# Side-chain changes in a minibinder against cytidine deaminase

The binder covered a surface of a Eubacteriales cytidine deaminase made largely of loops, where aromatic and aliphatic side chains lay among acidic residues and exposed backbone. The starting design, 85 residues long, met this surface with its first and third helices.

Target sequence: MEKPDEKTIEKLLNCAREARENAYAPYSGFKVGAALLTDKGEIFKGCNVENVSFGATNCAERTALFSAVAAGNRSFTAIAIAAGDETILPCGICRQALSEFSPQLCVICAKKDGYKIYSLSELLPHAFDKFTPEEKN

Starting binder: DAFRRAALEFLARNGLRLTFMARIAGDDEEKRARVMRFGRELLAEMERLYERLGDDPQFRAEYELVRRVAEDVLRDFERGRRYLQ

Folding the sequences together gives this model.
Amino acid sequence: MEKPDEKTIEKLLNCAREARENAYAPYSGFKVGAALLTDKGEIFKGCNVENVSFGATNCAERTALFSAVAAGNRSFTAIAIAAGDETILPCGICRQALSEFSPQLCVICAKKDGYKIYSLSELLPHAFDKFTPEEKN
Amino acid sequence: DAFRRAALEFLARNGLRLTFMARIAGDDEEKRARVMRFGRELLAEMERLYERLGDDPQFRAEYELVRRVAEDVLRDFERGRRYLQ
């Protein structure tokens, strides 16, 4: 995993926070923004867009990803994710979607004061934790 | 009708809230317990709605999806799995 420099991290976090304000979240009330950095230094933003049909709901991370791919991008270096004061991780579907393009993606999760960084590869085993349940008492 | 629309909104609202609660919980034992309680209560209420709307194809499709998500969250949290190192 290659980390962006601190200036780039701050720019991504600011972009994610700006995108968050456009979220359409009437059902959950949770607004999330994302900022995805390409290998060419371009930033693509996304926010969650909820739907009464649960399967049509789209997360901030995938919104940013799909926009970037539609613009011709295939390689990414980092994604920043910002919610309210809470620190959140990408969901399993978003981890899988991002890993299709950049398995070593630097994932930057905003905190109230600061951020926390993960490699997508260290998050991914939990995204694939669909296995036959073992019944334990 | 209004009941059917309200039931679909219930599924969307609470299914999405459960997923966000799970994404927030991390290693926090109290937050994980809240996720578990919320998920169980959600499944119980969904069964009551299913008794009335189980033959409606749109409701059934949404019910099946939200139920699977809730069951996956509960299964993962019951095992004490850590999403972080």
């Amino acid at each position: 995993m290659e980390k962006p420099d601190e200036k780039t991290i701050e720019k991504l976090l600011n972009c994610a926070r700006e995108a968050r304000e456009n979220a359409y979240a009437p059902y959950s009330g949770f607004k999330v923004g994302a900022a995805l950095l390409t290998d060419k230094g371009e930033i693509f933003k996304g926010c969650n867009v909820e739907n009464v049909s649960f399967g049509a709901t789209n997360c901030a991370e995938r919104t940013a990803l799909f926009s970037a791919v539609a613009a011709g991008n295939r390689s990414f270096t980092a994604i920043a994710i910002a919610a309210g004061d809470e620190t959140i991780l990408p969901c399993g579907i978003c981890r899988q979607a991002l890993s299709e393009f950049s398995p070593q993606l630097c994932v930057i999760c905003a905190k109230k004061d600061g951020y926390k960084i993960y490699s997508l590869s260290e998050l991914l085993p939990h995204a694939f934790d669909k296995f036959t349940p073992e019944e334990k008492n | 009708d209004a009941f059917r629309r309200a039931a679909l909104e219930f599924l969307a609202r609470n299914g999405l809230r459960l997923t966000f609660m799970a994404r927030i919980a991390g290693d926090d034992e109290e937050k994980r317990a809240r996720v578990m309680r919320f998920g169980r209560e959600l499944l119980a209420e969904m069964e009551r709605l299913y008794e009335r709307l189980g033959d409606d194809p749109q409701f059934r499709a949404e019910y099946e999806l939200v139920r699977r998500v809730a069951e996956d969250v509960l299964r993962d949290f019951e095992r004490g799995r850590r999403y972080l190192q």

All structures and judgments of binding were computed, and none was tested by experiment. Each variant was compared with the baseline, the best design up to that point. Changed residues always belong to the binder, and their contact partners to the target.

## Lysine in place of Arg5, tyrosine in place of Arg13

In the first helix, Arg5 had no stable contact, while Arg13 lay against the target's Tyr27. The modelled pair appeared to impair binding severely and was discarded. Tyr13 still met Tyr27 and Lys5 remained free, so the contacts did not explain the loss.

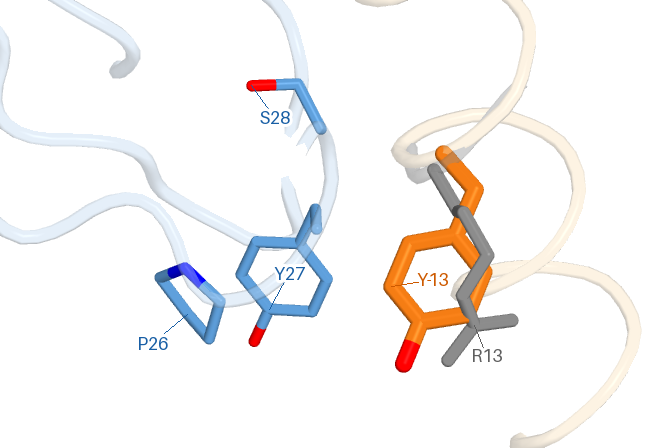
Tyrosine in place of Arg13 near target Pro26, Tyr27 and Ser28, with the old side chain gray, the new one orange and target residues blue. Only one of the repeated predictions is pictured each time, with dashes for its possible hydrogen bonds; the discussion ignores those that don't recur across predictions.

## Alanine in place of Ile24, asparagine in place of Gln85

Ile24, in the first helix, touched the target's Phe30, Glu86 and Ile88, and the terminal Gln85 grazed Glu122. The predicted effect was stronger binding, and this variant became the baseline.

Ala24 retained only Glu86, and Asn85 brushed Gly92. The binder shifted: its Phe20 left Ser28 for Ala83 and Glu86, and its Arg17 reached Phe30. The smaller residue at 24 may have let the helix settle differently, although neither change was tested alone.

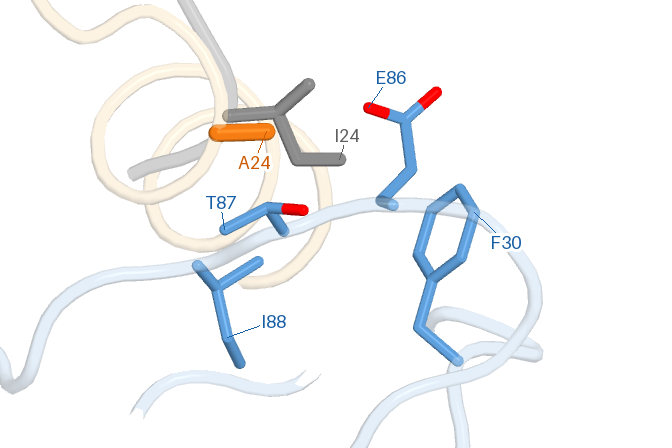
Alanine in place of Ile24, with target Phe30, Glu86, Thr87 and Ile88.

## Arginine in place of Met21

Met21, also in the first helix, had no lasting partner. The change seemed neutral for predicted binding and was not kept. Arg21 likewise made no steady contact, suggesting a position outside the interface.

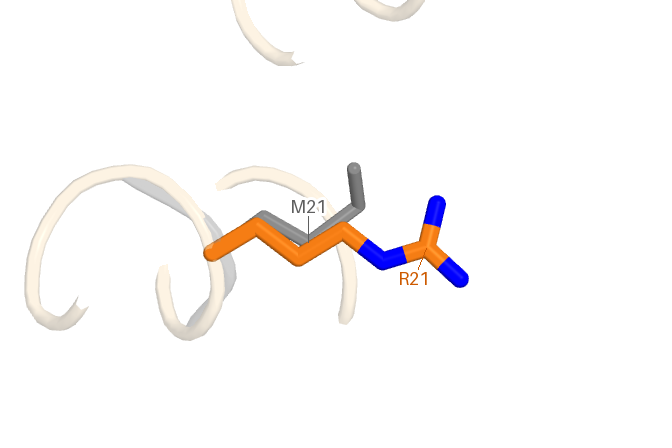
Arginine in place of Met21, with no target residue close enough to be drawn.

## Glutamate in place of Ala12, serine in place of Thr19

Along the first helix, Ala12 sat against the target's Tyr27 and Val52, and Thr19 skimmed Phe54. The modelled changes appeared to weaken binding greatly and were dropped.

Glu12 added contact with Phe54 and a hydrogen bond to its backbone, while Ser19 lost touch. The binder moved, separating its Arg17 from Ser28. A larger, charged residue plausibly suited this hydrophobic niche poorly, though serine may have contributed.

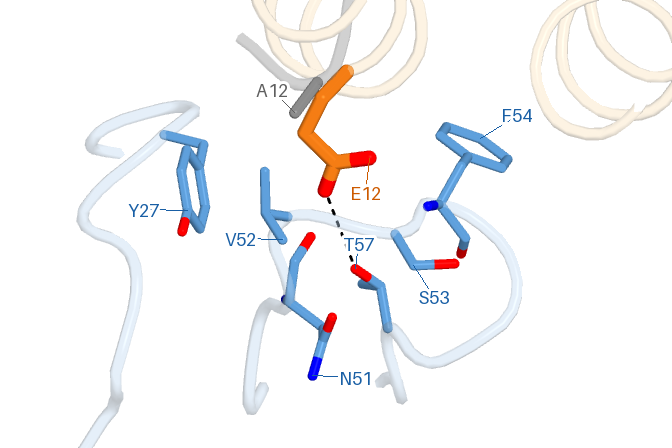
Glutamate in place of Ala12, with target Tyr27, Val52, Phe54 and Thr57.

## Phenylalanine in place of both Glu9 and Arg17

On the same helix, Glu9 lightly touched the target's Tyr27 and Val52. Arg17 lay against Ser28 and Phe30 and hydrogen-bonded to the Ser28 backbone. Binding was expected to weaken, and the baseline stood.

Phe9 rested on Tyr27, and Phe17 kept only Phe30. Rigid rings may have fitted these loops less well than flexible chains, but the cost could not be assigned to either position.

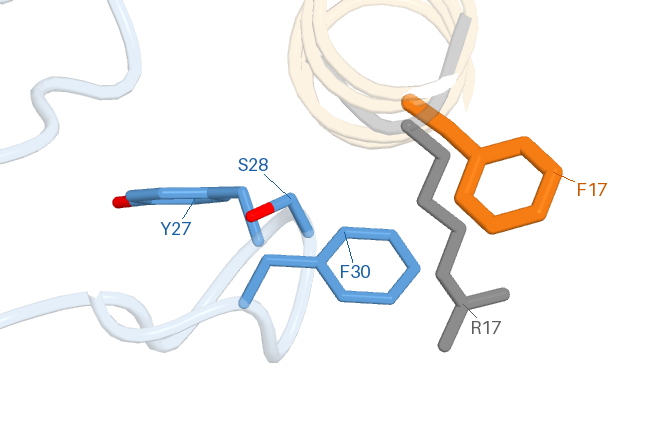
Phenylalanine in place of Arg17, with target Tyr27, Ser28 and Phe30.

## Tryptophan in place of Tyr83

Tyr83, in the binder's tail, only grazed the target's Gly92. Predicted binding seemed indifferent to the change, which was set aside. Trp83 found no stable partner, and there had been little contact to lose.

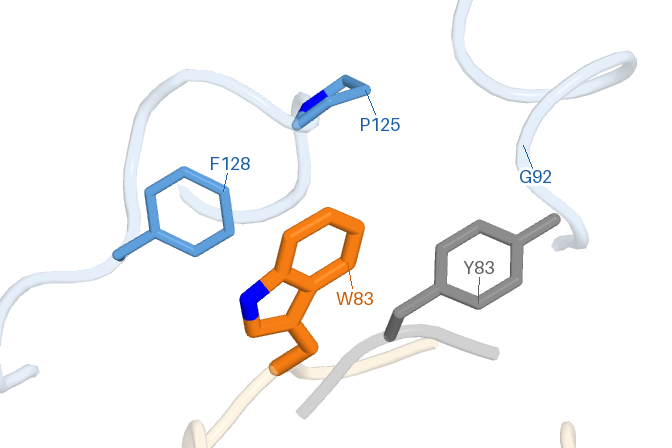
Tryptophan in place of Tyr83, with target Gly92, Pro125 and Phe128.

## Tryptophan in place of Val66

Val66, in the third helix, rested on the target's Phe54. The modelled change appeared to leave binding about the same, and valine stayed.

Trp66 also met Phe54, but the binder shifted. Its Leu16 lost Phe54 and Thr57, and its Arg13 lost a hydrogen bond to the Tyr27 backbone. Any benefit from the larger ring may have been offset by these losses.

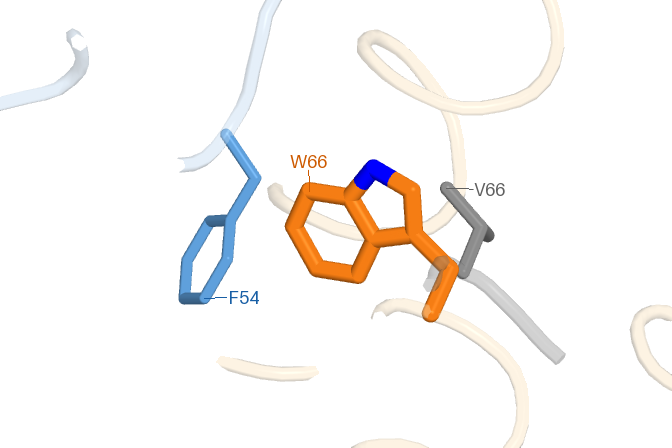
Tryptophan in place of Val66, with target Phe54.

## Valine in place of Asn85

The terminal Asn85 had only a glancing contact with the target's Gly92. Binding was expected to be neither stronger nor weaker, so asparagine remained. Val85 had no steady partner, consistent with a chain end that contributed little.

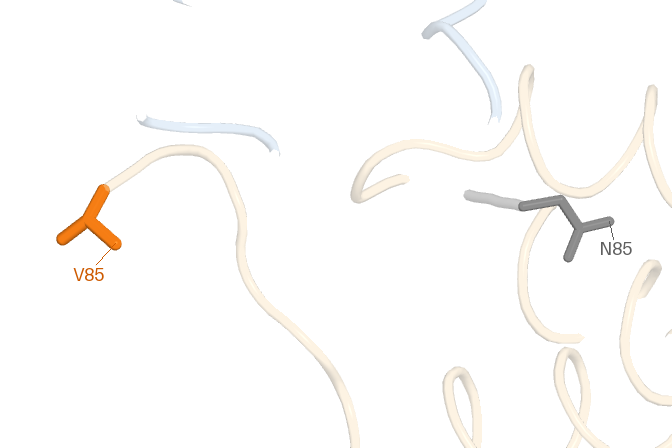
Valine in place of Asn85, with the old binder laid onto the new pose and no target residue close enough to be drawn.

## Leucine in place of Arg13

In this baseline, Arg13 both lay against the target's Tyr27 and hydrogen-bonded to its backbone. The change seemed to hurt predicted binding and was rejected.

Leu13 kept the packing but could not form the bond, and the binder's Arg17 lost its packing against Ser28 and Phe30. Arginine may have helped seat this stretch of helix. The bond alone was an incomplete explanation, since it had vanished without a net cost in the Trp66 variant.

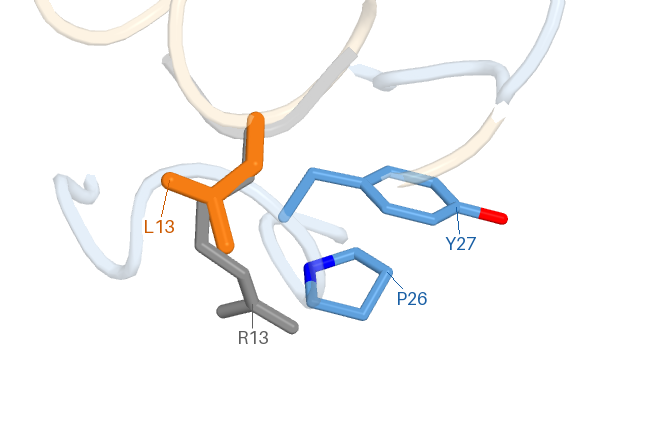
Leucine in place of Arg13, with target Pro26 and Tyr27.

## Glutamine in place of Lys31

Lys31, in the second helix, formed a salt bridge with the target's Glu86. The modelled change appeared to leave binding unaffected and was not adopted. Gln31 made no lasting contact, so the bridge was probably worth little, as is common for charge pairs exposed to water.

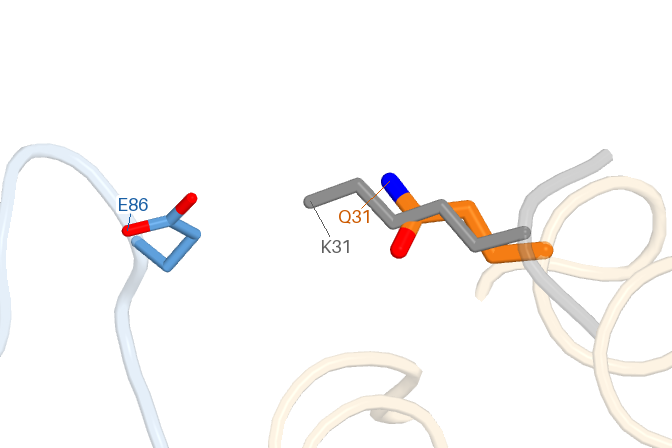
Glutamine in place of Lys31, with target Glu86.

## Glutamine in place of Glu62

From the third helix, Glu62 lay against the target's Ser53 and hydrogen-bonded to it and to the Phe54 backbone. The computed effect on binding was negligible, and glutamate was retained.

Gln62 bonded to the backbone of Val52 and Phe54 and touched Ser53 and Phe54. Hydrogen bonding, rather than charge, seemed to be what this site used.

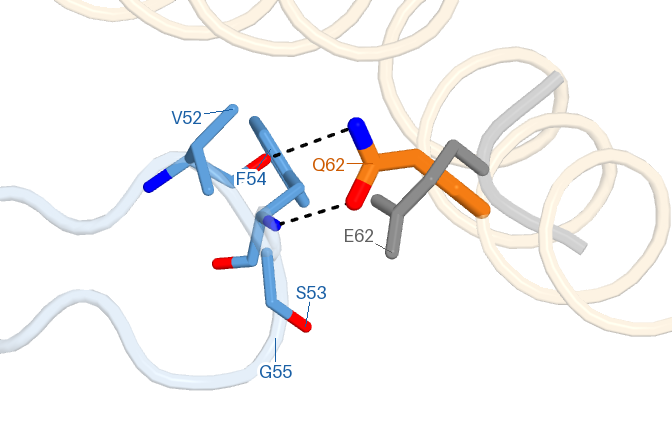
Glutamine in place of Glu62, with target Val52, Ser53, Phe54 and Gly55.

## Methionine in place of Arg23

Arg23, in the first helix, formed a salt bridge with the target's Glu61 and lay against Ile88 and Cys91. Both its side chain and its backbone hydrogen-bonded to the Leu89 backbone. The change seemed to harm predicted binding and was discarded.

Met23 preserved only the bond between backbones and the Cys91 contact. Further along, the binder's Arg13 lost its bond to Tyr27 and Arg17 lost Phe30. Methionine offered length without charge or hydrogen-bond donors, which this acidic site probably required.

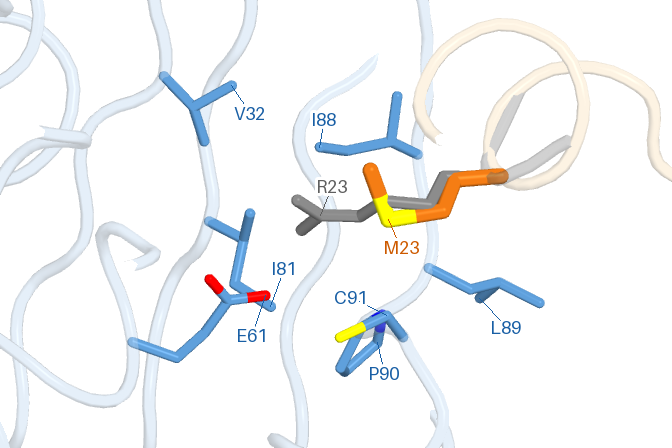
Methionine in place of Arg23, with target Glu61, Ile88, Leu89 and Cys91.

## Valine in place of Leu84

Leu84, in the tail, brushed the target's Gly92. The modelled change appeared to make no difference to binding, and leucine stayed. Val84 grazed Arg95 instead, apparently trading one marginal contact for another. The bond from the binder's Arg13 to Tyr27 again disappeared without evident cost.

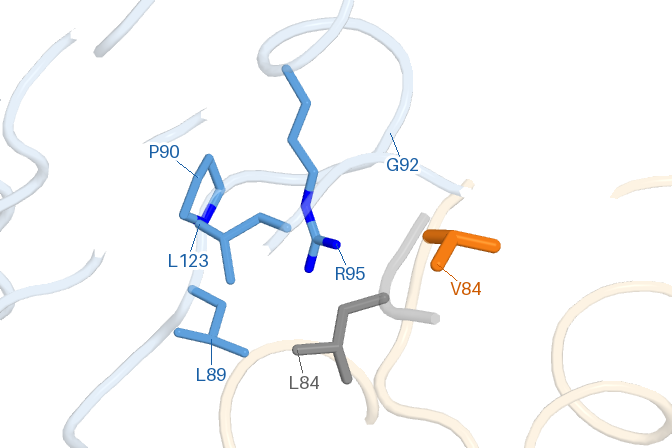
Valine in place of Leu84, with target Leu89, Gly92 and Arg95.

## Isoleucine in place of Arg17

Arg17 lay across the target's Ser28 and Phe30, with a hydrogen bond to the Ser28 backbone. Isoleucine was predicted to strengthen binding, and this variant became the baseline.

Ile17 gave up the bond but stayed against both residues, whereas phenylalanine had held only Phe30. In the tail, the binder's Tyr83 gained a backbone hydrogen bond to Arg95. A compact hydrophobic side chain may have suited the Phe30 ring, though the distant gain could also have mattered.

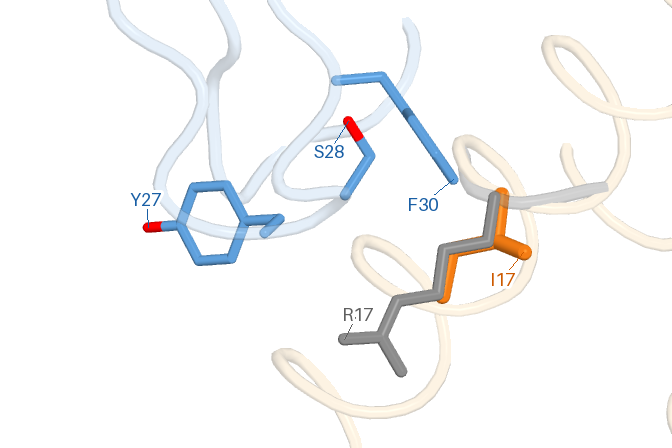
Isoleucine in place of Arg17, with target Tyr27, Ser28 and Phe30.

## Arginine in place of Thr19

Thr19 made only slight contact with the target's Phe54. The change seemed neutral for predicted binding and was not carried forward.

Arg19 reached Cys91 but came close to the target's Arg62, and the binder's Tyr83 lost its bond to Arg95. Repulsion between like charges may have cancelled the added packing.

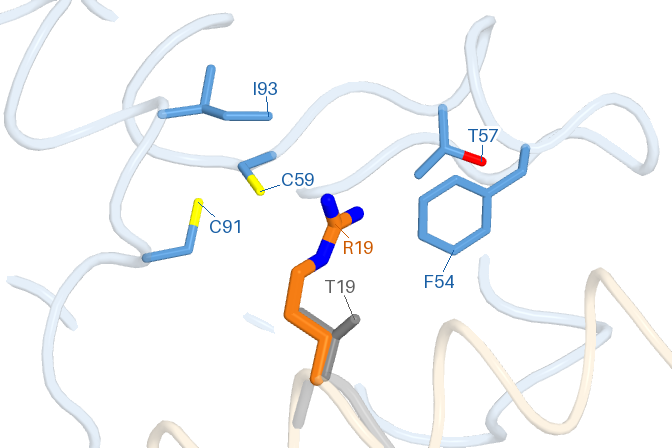
Arginine in place of Thr19, with target Phe54, Thr57, Cys59 and Cys91.

## Methionine in place of Glu9

Glu9 now rested on the target's Tyr27. The modelled change appeared to impair binding and was rejected.

Met9 touched both Tyr27 and Val52, so lost contact was not the explanation. Together with the earlier phenylalanine variant, this hinted that the position favored a polar or acidic residue.

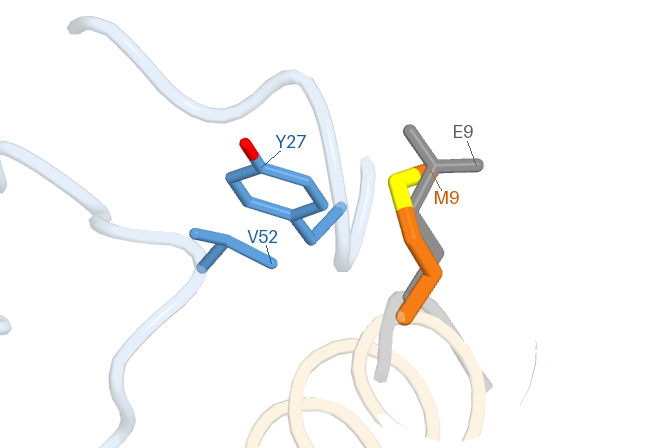
Methionine in place of Glu9, with target Tyr27 and Val52.

## Glutamate in place of Asp27, tryptophan in place of Tyr83

The binder's Asp27, in a loop, had no steady partner. Tyr83 by now lay against the target's Leu89 and Arg95, with its backbone bonded to the latter. Binding was expected to stay about the same, and neither change was kept.

Glu27 remained free, and Trp83 merely grazed Leu89. The tail's contacts therefore seemed dispensable.

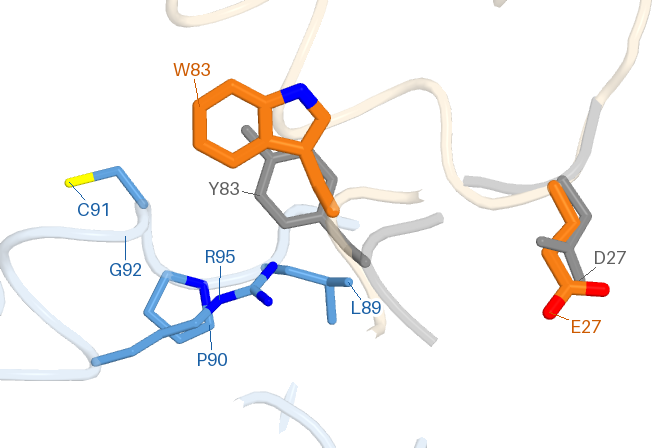
Tryptophan in place of Tyr83 and glutamate in place of Asp27, with target Leu89, Gly92 and Arg95.

## Glutamine in place of Ala12, leucine in place of Arg81

Ala12 sat against the target's Tyr27 and Val52, while Arg81, near the binder's end, skimmed Ala127. The pair seemed to hurt predicted binding badly and was dropped.

Gln12 added contacts with Asn51 and Phe54, hydrogen-bonding to their backbones and to Thr57. Leu81 had no stable partner, and the binder's Phe20 lost Val32. Since both glutamate and neutral glutamine at 12 accompanied large losses, crowding was a likelier cause than charge, although neither was tested alone.

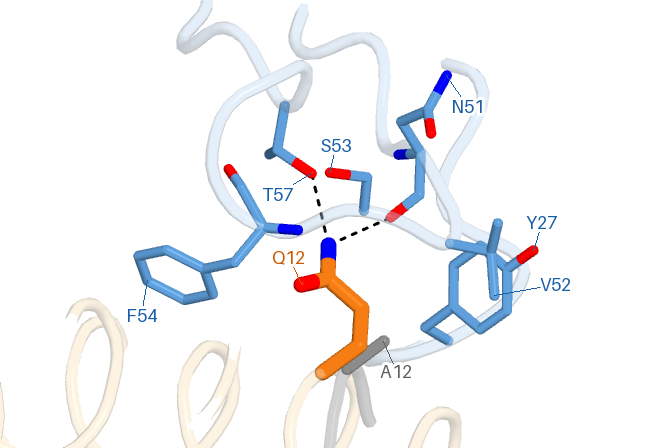
Glutamine in place of Ala12, with target Tyr27, Asn51, Val52, Phe54 and Thr57.

## Arginine in place of Ile17, asparagine in place of Glu62

Ile17 lay on the target's Ser28 and Phe30, and Glu62 bonded to Ser53 and the Phe54 backbone. The modelled pair appeared to leave binding essentially unchanged, and the baseline stood.

Arg17 recovered its bond to Ser28, Asn62 reproduced glutamate's contacts, and the binder's Arg5 reached Val52. Either the other differences compensated for losing isoleucine, or its advantage depended on context.

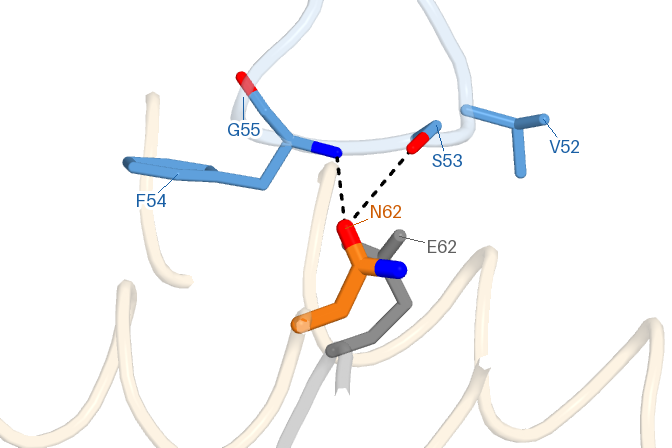
Asparagine in place of Glu62, with target Val52, Ser53, Phe54 and Gly55.

## The final design and what the target favored

The best design carried isoleucine in place of Arg17, alanine in place of Ile24 and asparagine in place of Gln85. It was predicted to bind better than the starting design, with a confidently modelled interface.

Final binder: DAFRRAALEFLARNGLILTFMARAAGDDEEKRARVMRFGRELLAEMERLYERLGDDPQFRAEYELVRRVAEDVLRDFERGRRYLN

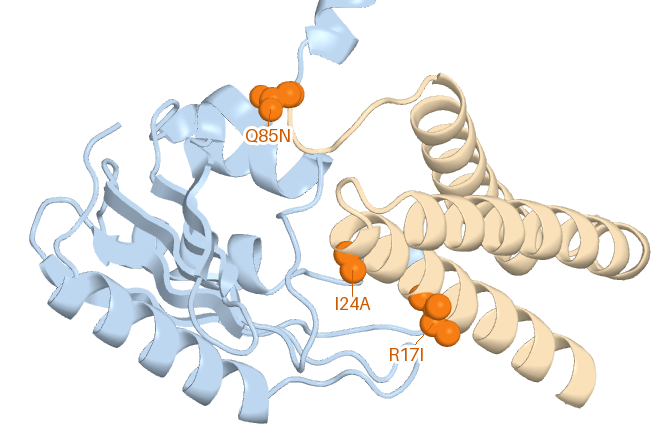
The final complex, with the target pale blue, the binder pale orange and the side chains that differ from the start as orange spheres.

The predictions favored an interface carried by the binder's first helix. They preferred arginine at 23, facing the target's Glu61 and Leu89 backbone, and arginine at 13 against Tyr27. Isoleucine suited position 17 beside Phe30, and glutamate suited position 9. Small residues were favored at 12 and 24, though the evidence came from paired changes. The binder's Leu16 and Phe20, never varied, supplied hydrophobic packing, the former against Glu50, Phe54 and Thr57 and the latter from Phe30 across to Ile88.

In the third helix, valines at 66 and 69 covered the target's Phe54, and position 62 accepted each hydrogen-bonding side chain tried. The binder's Met21, Lys31 and tail tolerated change. The predictions argued against bulk at 12, hydrophobic replacements at 9 and 13, and loss of the charge at 23, and they did not reward extra contacts for their own sake.